The target is a putative pre-16S rRNA nuclease from Bacteroidota.

Target sequence: MGRIIGLDYGIKKTGISVTDPLQIIVNPLTVISTDELLAYLIKYAEGEEIEKIVIGEPKHKDGNPVYFEKDIQLFILKLQKHFPEIEIDRQDEDYTSAEAKELIKKLNLKKKKRQDKTLVDKLSSVLILQRYLKHI

Starting binder: MDYEKFQKDLYEVALKLREKYGDIKGGFFHFDEDVNVAVIQVTAKKKDLKEIEKELKEFLKNYKDVQIVYIIKEQ

In silico complex, binder last:
Amino acid sequence: MGRIIGLDYGIKKTGISVTDPLQIIVNPLTVISTDELLAYLIKYAEGEEIEKIVIGEPKHKDGNPVYFEKDIQLFILKLQKHFPEIEIDRQDEDYTSAEAKELIKKLNLKKKKRQDKTLVDKLSSVLILQRYLKHI
Amino acid sequence: MDYEKFQKDLYEVALKLREKYGDIKGGFFHFDEDVNVAVIQVTAKKKDLKEIEKELKEFLKNYKDVQIVYIIKEQ
Repeated sequence: MGRIIGLDYGIKKTGISVTDPLQIIVNPLTVISTDELLAYLIKYAEGEEIEKIVIGEPKHKDGNPVYFEKDIQLFILKLQKHFPEIEIDRQDEDYTSAEAKELIKKLNLKKKKRQDKTLVDKLSSVLILQRYLKHI
Repeated sequence: MDYEKFQKDLYEVALKLREKYGDIKGGFFHFDEDVNVAVIQVTAKKKDLKEIEKELKEFLKNYKDVQIVYIIKEQ
């Protein structure tokens, strides 16, 4: 078994989550600039076995794709070229950002940390993977 | 705190719970060192919920510099 990577892909920043090798625990990994995402994953794969990459599928409230869905599809083609043996899957992101924000409100954090967009992005990437794995 | 050790302990307790209680669902996750919060979500049979919570709290009792939030739910 290899690790599963979860991506909360955004135009400028991407939140990254990862499982352990037995796919029991989902942890936040980092938030990086999206232009650095492919290089980050290539370097990560040098030291860790990746079985699957799960990418969120963000949609507007009406169910239509977000305007950067084309950018996600182009990124997937790059992943398949660099990682032909890694399975790439999509996970519906409905409500994960809102769910992340609600969970953060329940935490005993200072106001500045509660408003930290990086925290929301990390948690959203965790929730994407947890839903994919049917943990929640 | 020792982040790597905490992650290993979370992994260990997750394995023990799955071995003892069978088909439980959930994830254990920790935010990064800057936030210092862990959220532990477990879904299990109603009869096991209290004992699972007790075992989680006992196993992690010495981690006092992290806020641990337990979400223990019936299947």

Every structure and outcome here is a computer prediction, with nothing measured in a lab.

True or false: the binder mutations L15->I and V39->F cost some binding? False; predicted binding is about the same. In the binder's first helix, either residue at 15 rests against target I24. On its second strand, F39 keeps target L103 and also reaches L107. The extra hydrophobic contact brings no clear gain, so the starting design remains the baseline.

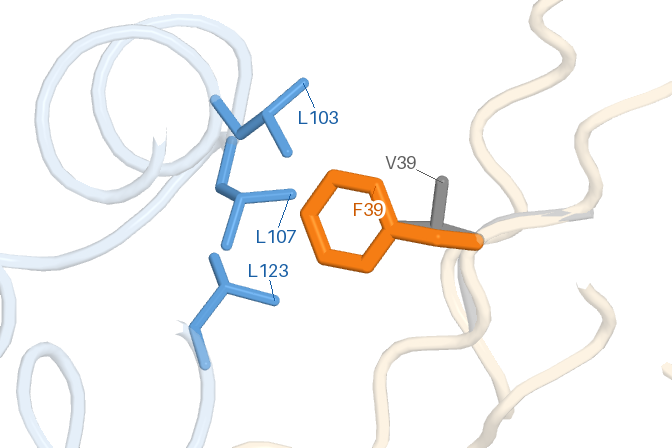
V39->F, with the old side chain gray, the new one orange, and target L103, L107 and L123 blue. Here and below, any dashes link polar atoms that lie close in one sampled model; a bond that most other predictions lack is treated as absent in the text.

We need a binder at least as good as the baseline. Does T43->S clear that bar? Yes, it is predicted to roughly match it. Neither threonine nor serine at this second-strand position keeps a steady hold on the target. The baseline stays.

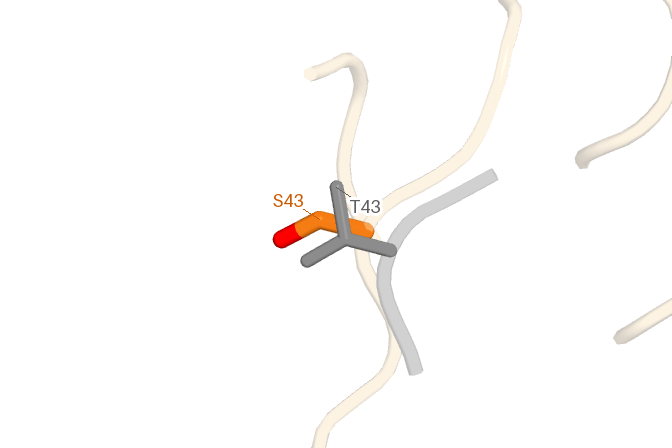
T43->S, with no target residue near enough to draw.

In what direction, if any, do F28->L and V35->D move binding? Downward, in the prediction. The binder's F28, on its first strand, lies against target I25, and its loop residue V35 against target L109. The variant has no reliably modelled placement, so contacts cannot explain the loss. Neither mutation is kept.

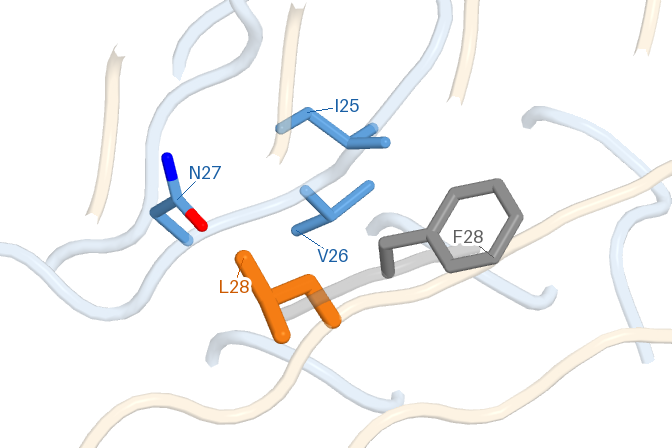
F28->L beside target I25, V26 and N27.

What do you predict F28->A and F29->M do to complex formation? It is predicted to be favored. Binder A28 trades the ring's contact with target I25 for a backbone-to-backbone hydrogen bond with target V26. Binder M29 keeps target L103 and V126 but lets go of L123 and Q130. Slimmer side chains may let the two strands pair more closely, though this round cannot divide the credit. Both mutations enter the baseline.

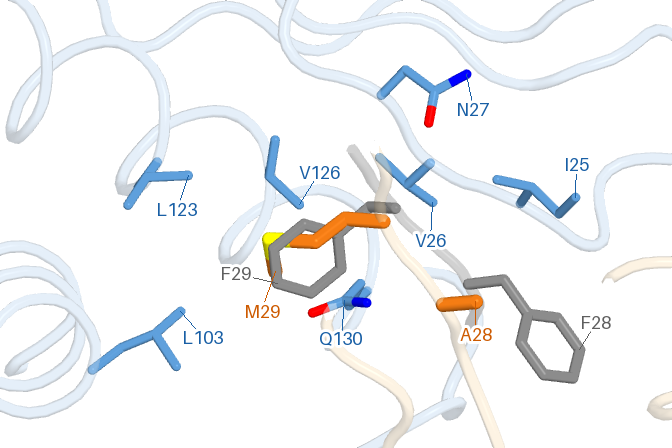
F28->A and F29->M among target I25, V26, L103 and V126.

Do Q67->H and V69->F improve binding? No, they are a predicted regression. On the binder's third strand, Q67 hydrogen-bonds to the backbone of target N108, while histidine finds no lasting partner. Position 69 meets target L107 either way. The lost hydrogen bond is a plausible cause, and the baseline stands.

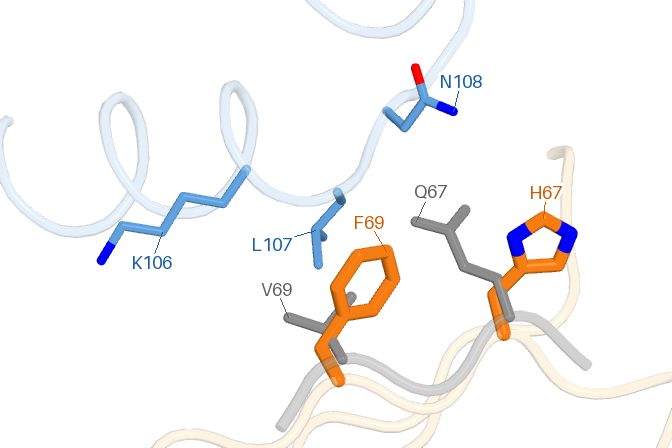
Q67->H and V69->F near target K106, L107 and N108.

True or false: M29->F with H30->F costs some binding? True, predicted binding falls. Binder M29 nestles against target L103 and V126, and binder H30 has a backbone hydrogen bond with target N27. Both phenylalanines merely graze the target, suggesting that this stretch of strand seats poorly with the added bulk. The pair is dropped.

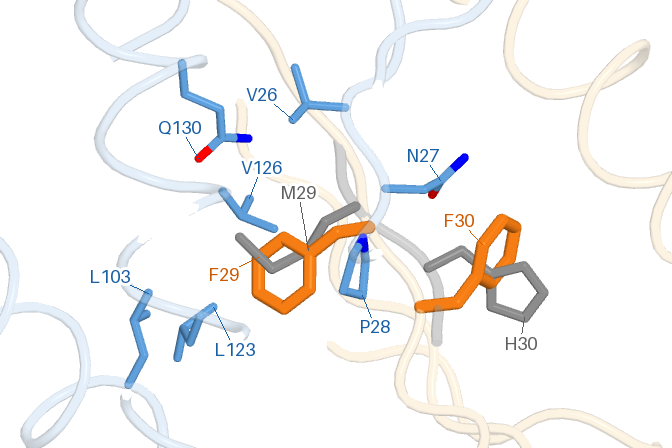
M29->F and H30->F with target N27, P28, L103 and V126.

Does A28->E with M29->F at least match the baseline? No, it is predicted to fall far short. Binder E28 keeps the backbone bond to target V26, and F29 adds target P28 and L123 to methionine's contacts, but binder H30 loses its bond to target N27. A charge may be costly where the strands meet, though the glutamate is not tested alone. The baseline holds.

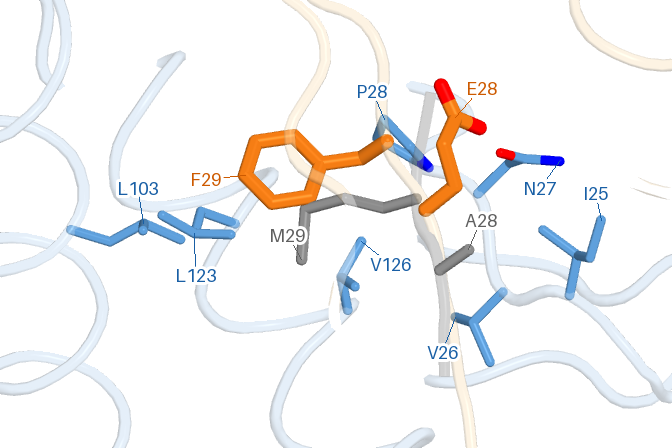
A28->E and M29->F with target V26, P28, L103 and L123.

Which way, if any, does A28->G move binding? Downward, by prediction. The backbone bond to target V26 disappears, leaving glycine only brushing target Q130, and binder M29 loses target L103. Glycine's flexibility probably makes the strand less willing to hold its shape. Alanine stays.

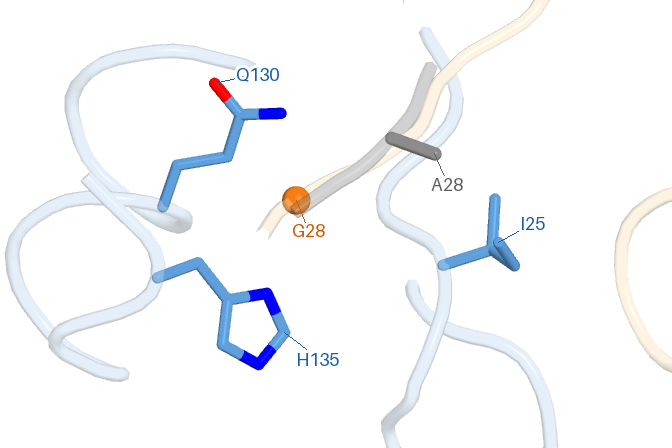
A28->G near target I25, Q130 and H135.

What happens to complex formation with F31->V and V39->I? It is predicted to be disfavored. On the binder's first strand, F31 lies against target P28 and L123, whereas valine hardly reaches target L119 and L123. Binder position 39 switches from target L103 to L107. Valine may leave a hydrophobic space underfilled, and neither mutation goes forward.

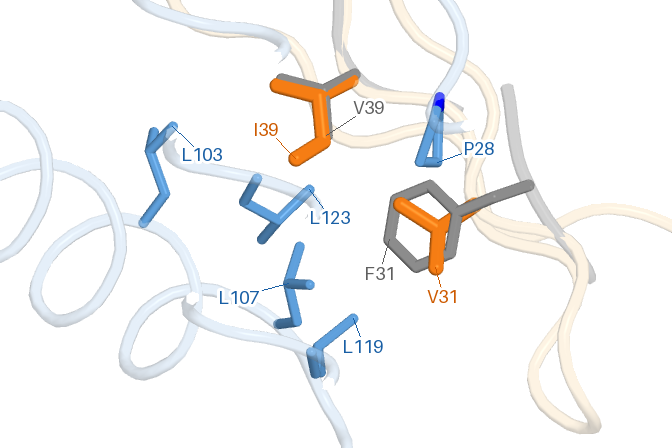
F31->V and V39->I among target P28, L103, L107 and L123.

Is D34->E with V35->A an improvement? No, modelled binding regresses. In the binder's loop, D34 leans on target K113 and V35 on target L109. Glutamate only skims target K122, and alanine has no steady contact. Since the charge is unchanged, side-chain size and fit seem the likelier issue. The loop stays as it was.

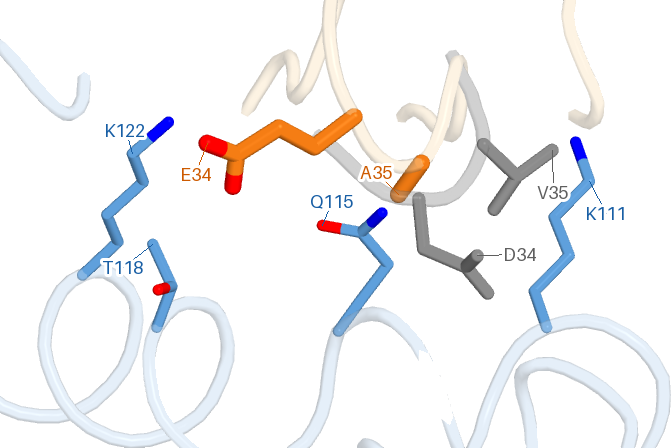
D34->E and V35->A, with the old binder laid onto the new pose, near target K111, Q115, T118 and K122.

True or false: F31->R with D34->Q costs binding? True, and the predicted loss is large. Binder R31 meets target L119 in place of P28 and L123, Q34 loses target K113, and the salt bridge from binder E33 to that lysine goes too. Adding a positive charge and removing a negative one likely suits this leucine- and lysine-rich surface poorly. Both are discarded.

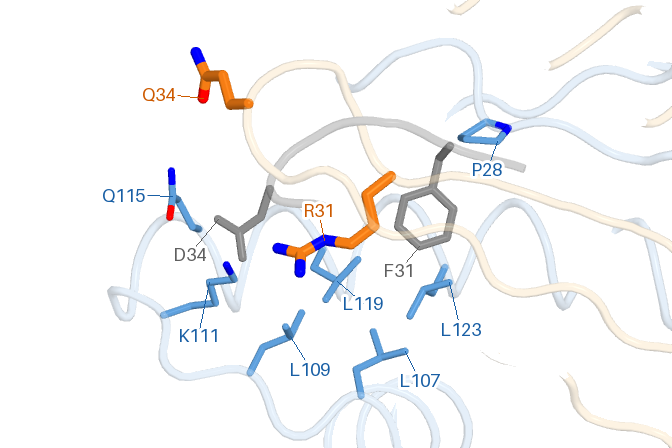
F31->R and D34->Q with target P28, L109, L119 and L123.

Is F31->Y with Q41->I at least as good as the baseline? No, it falls short in the prediction. Binder Y31 hydrogen-bonds to target D116 and sits against L119 and K122, leaving target P28 and L123. On the second strand, binder I41 keeps target I136 but cannot make glutamine's hydrogen bond to target Q130. The new polar contact apparently does not repay the losses, so the baseline is unchanged.

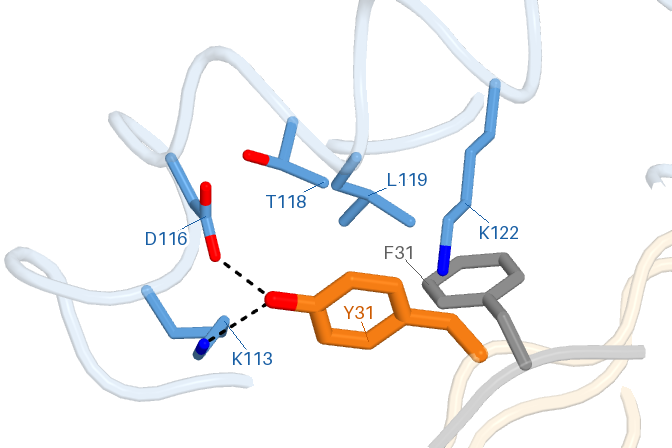
F31->Y, with the old binder laid onto the new pose, near target D116, L119 and K122.

In what direction, if any, does Y11->L move binding? Upward, the prediction says. In the binder's first helix, tyrosine contacts target L22 and I24, while leucine also reaches D20 and I25. Binder A28 gains a backbone bond with target I24 as well. The compact aliphatic side chain seems to let helix and strand settle together. L11 joins the baseline.

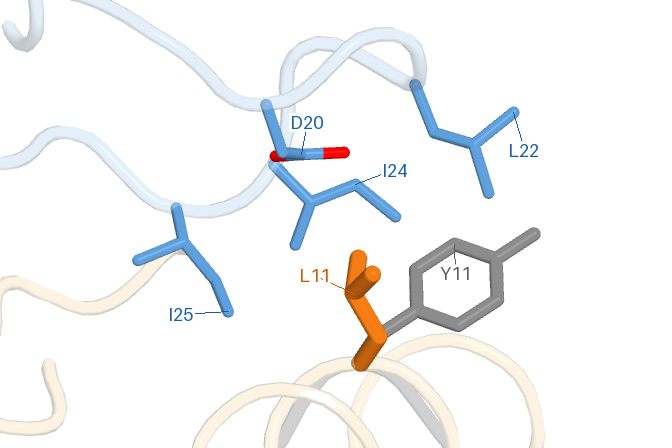
Y11->L against target D20, L22, I24 and I25.

How do you expect Q7->E and Q41->S to affect complex formation? It is predicted to be favored. In the first helix, binder E7 keeps the hydrogen bond to target N27 and adds contact with I25. Binder S41 gives up the bond to target Q130 and only brushes H135 and I136, while binder D34 gains a hydrogen bond to the backbone of target K110. The Q130 bond thus looks dispensable, but either mutation could be behind the gain. Both are carried forward.

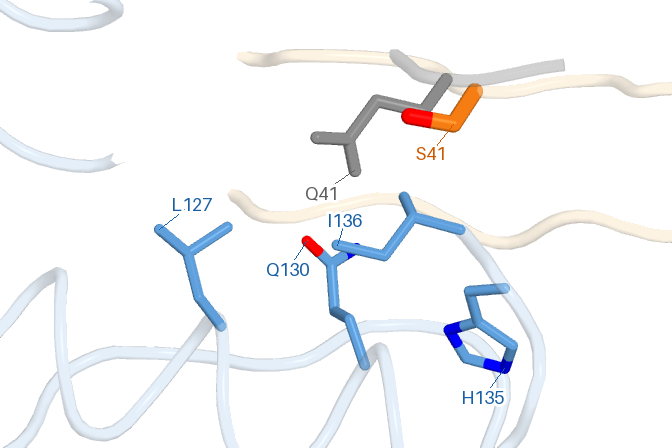
Q41->S near target L127, Q130, H135 and I136.

Does A28->F improve binding? No, it is a large predicted regression. The ring meets target I25 and N27, and the backbone bond to target V26 survives, but the one to I24 does not. The binder shifts, and its E7 loses target I25 and N27. This lone mutation suggests that bulk here pushes the helix out of place. A28 remains.

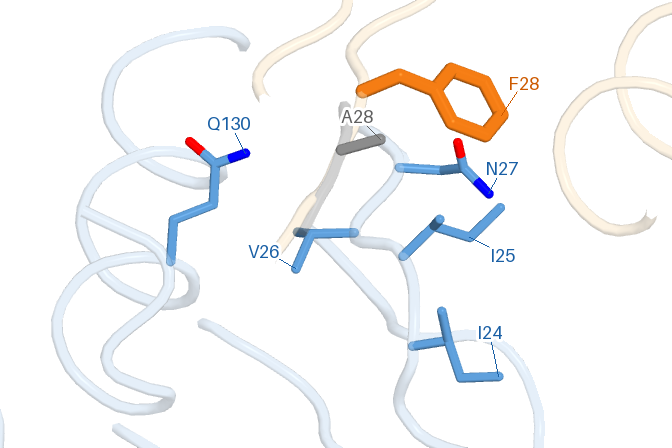
A28->F beside target I24, I25, V26 and N27.

True or false: A28->W costs binding? True, predicted binding drops sharply. Tryptophan reaches target P28 and keeps the bond to target V26, but the bond to target I24 goes, as does binder H30's backbone pairing with target V26. Again a large ring appears to disturb the paired strands, and the baseline keeps alanine.

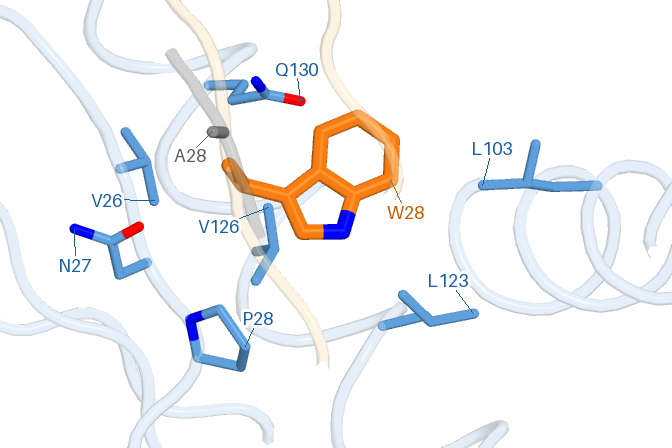
A28->W, with the old binder laid onto the new pose, near target V26, N27 and P28.

Does L11->W with H30->T clear the bar set by the baseline? No, it is predicted to fall far below it. Binder W11 retains leucine's partners and adds a hydrogen bond to target D20, and T30 still bonds with target V26 and N27. These local contacts do not explain the drop. Losses elsewhere may contribute: binder E7 no longer bonds to target N27, nor binder E33 to target K113. Neither mutation is kept.

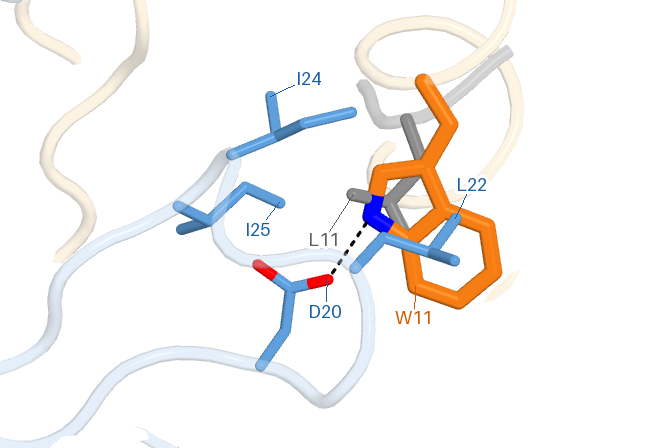
L11->W against target D20, L22, I24 and I25.

The best design carries Q7->E, Y11->L, F28->A, F29->M and Q41->S. It is predicted to bind far better than the start, with a confidently modelled interface.

Final binder: MDYEKFEKDLLEVALKLREKYGDIKGGAMHFDEDVNVAVISVTAKKKDLKEIEKELKEFLKNYKDVQIVYIIKEQ

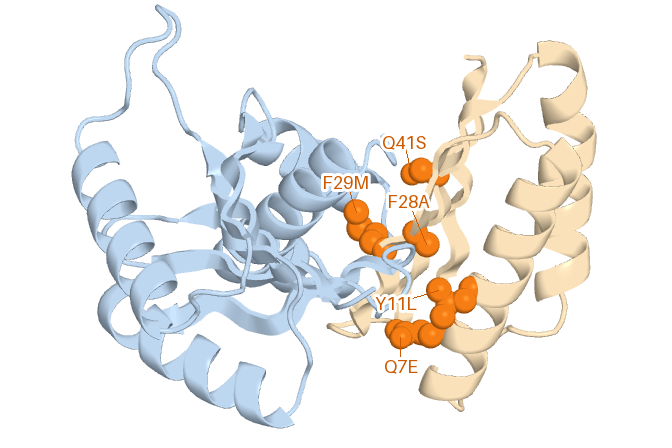
The final complex, with the target pale blue, the binder pale orange, and side chains that differ from the start as orange spheres.

So what does this target want? The predictions favor a binder strand whose backbone, at positions 28 and 30, bonds with target I24, V26 and N27. Alanine suits position 28, where glycine does worse and large rings far worse. Along that strand they favor flexible, hydrophobic M29 against target L103 and V126, and aromatic F31 against target P28, L107 and L123, although both positions change only in paired mutations.

In the binder's helix, they favor compact L11 on the target's L22, I24 and I25, with a hydrogen-bonding side chain at 7 facing target N27. The best design also keeps acidic E33 and D34 near the target's lysines, valines at 35, 37 and 39 against its leucines, and Q67 bonded to the backbone of target N108. The predictions argue most clearly against bulk or glycine at binder position 28 and, more tentatively, against a charge there, large rings at 11 or 29, and replacing F31 with something small, polar or positive.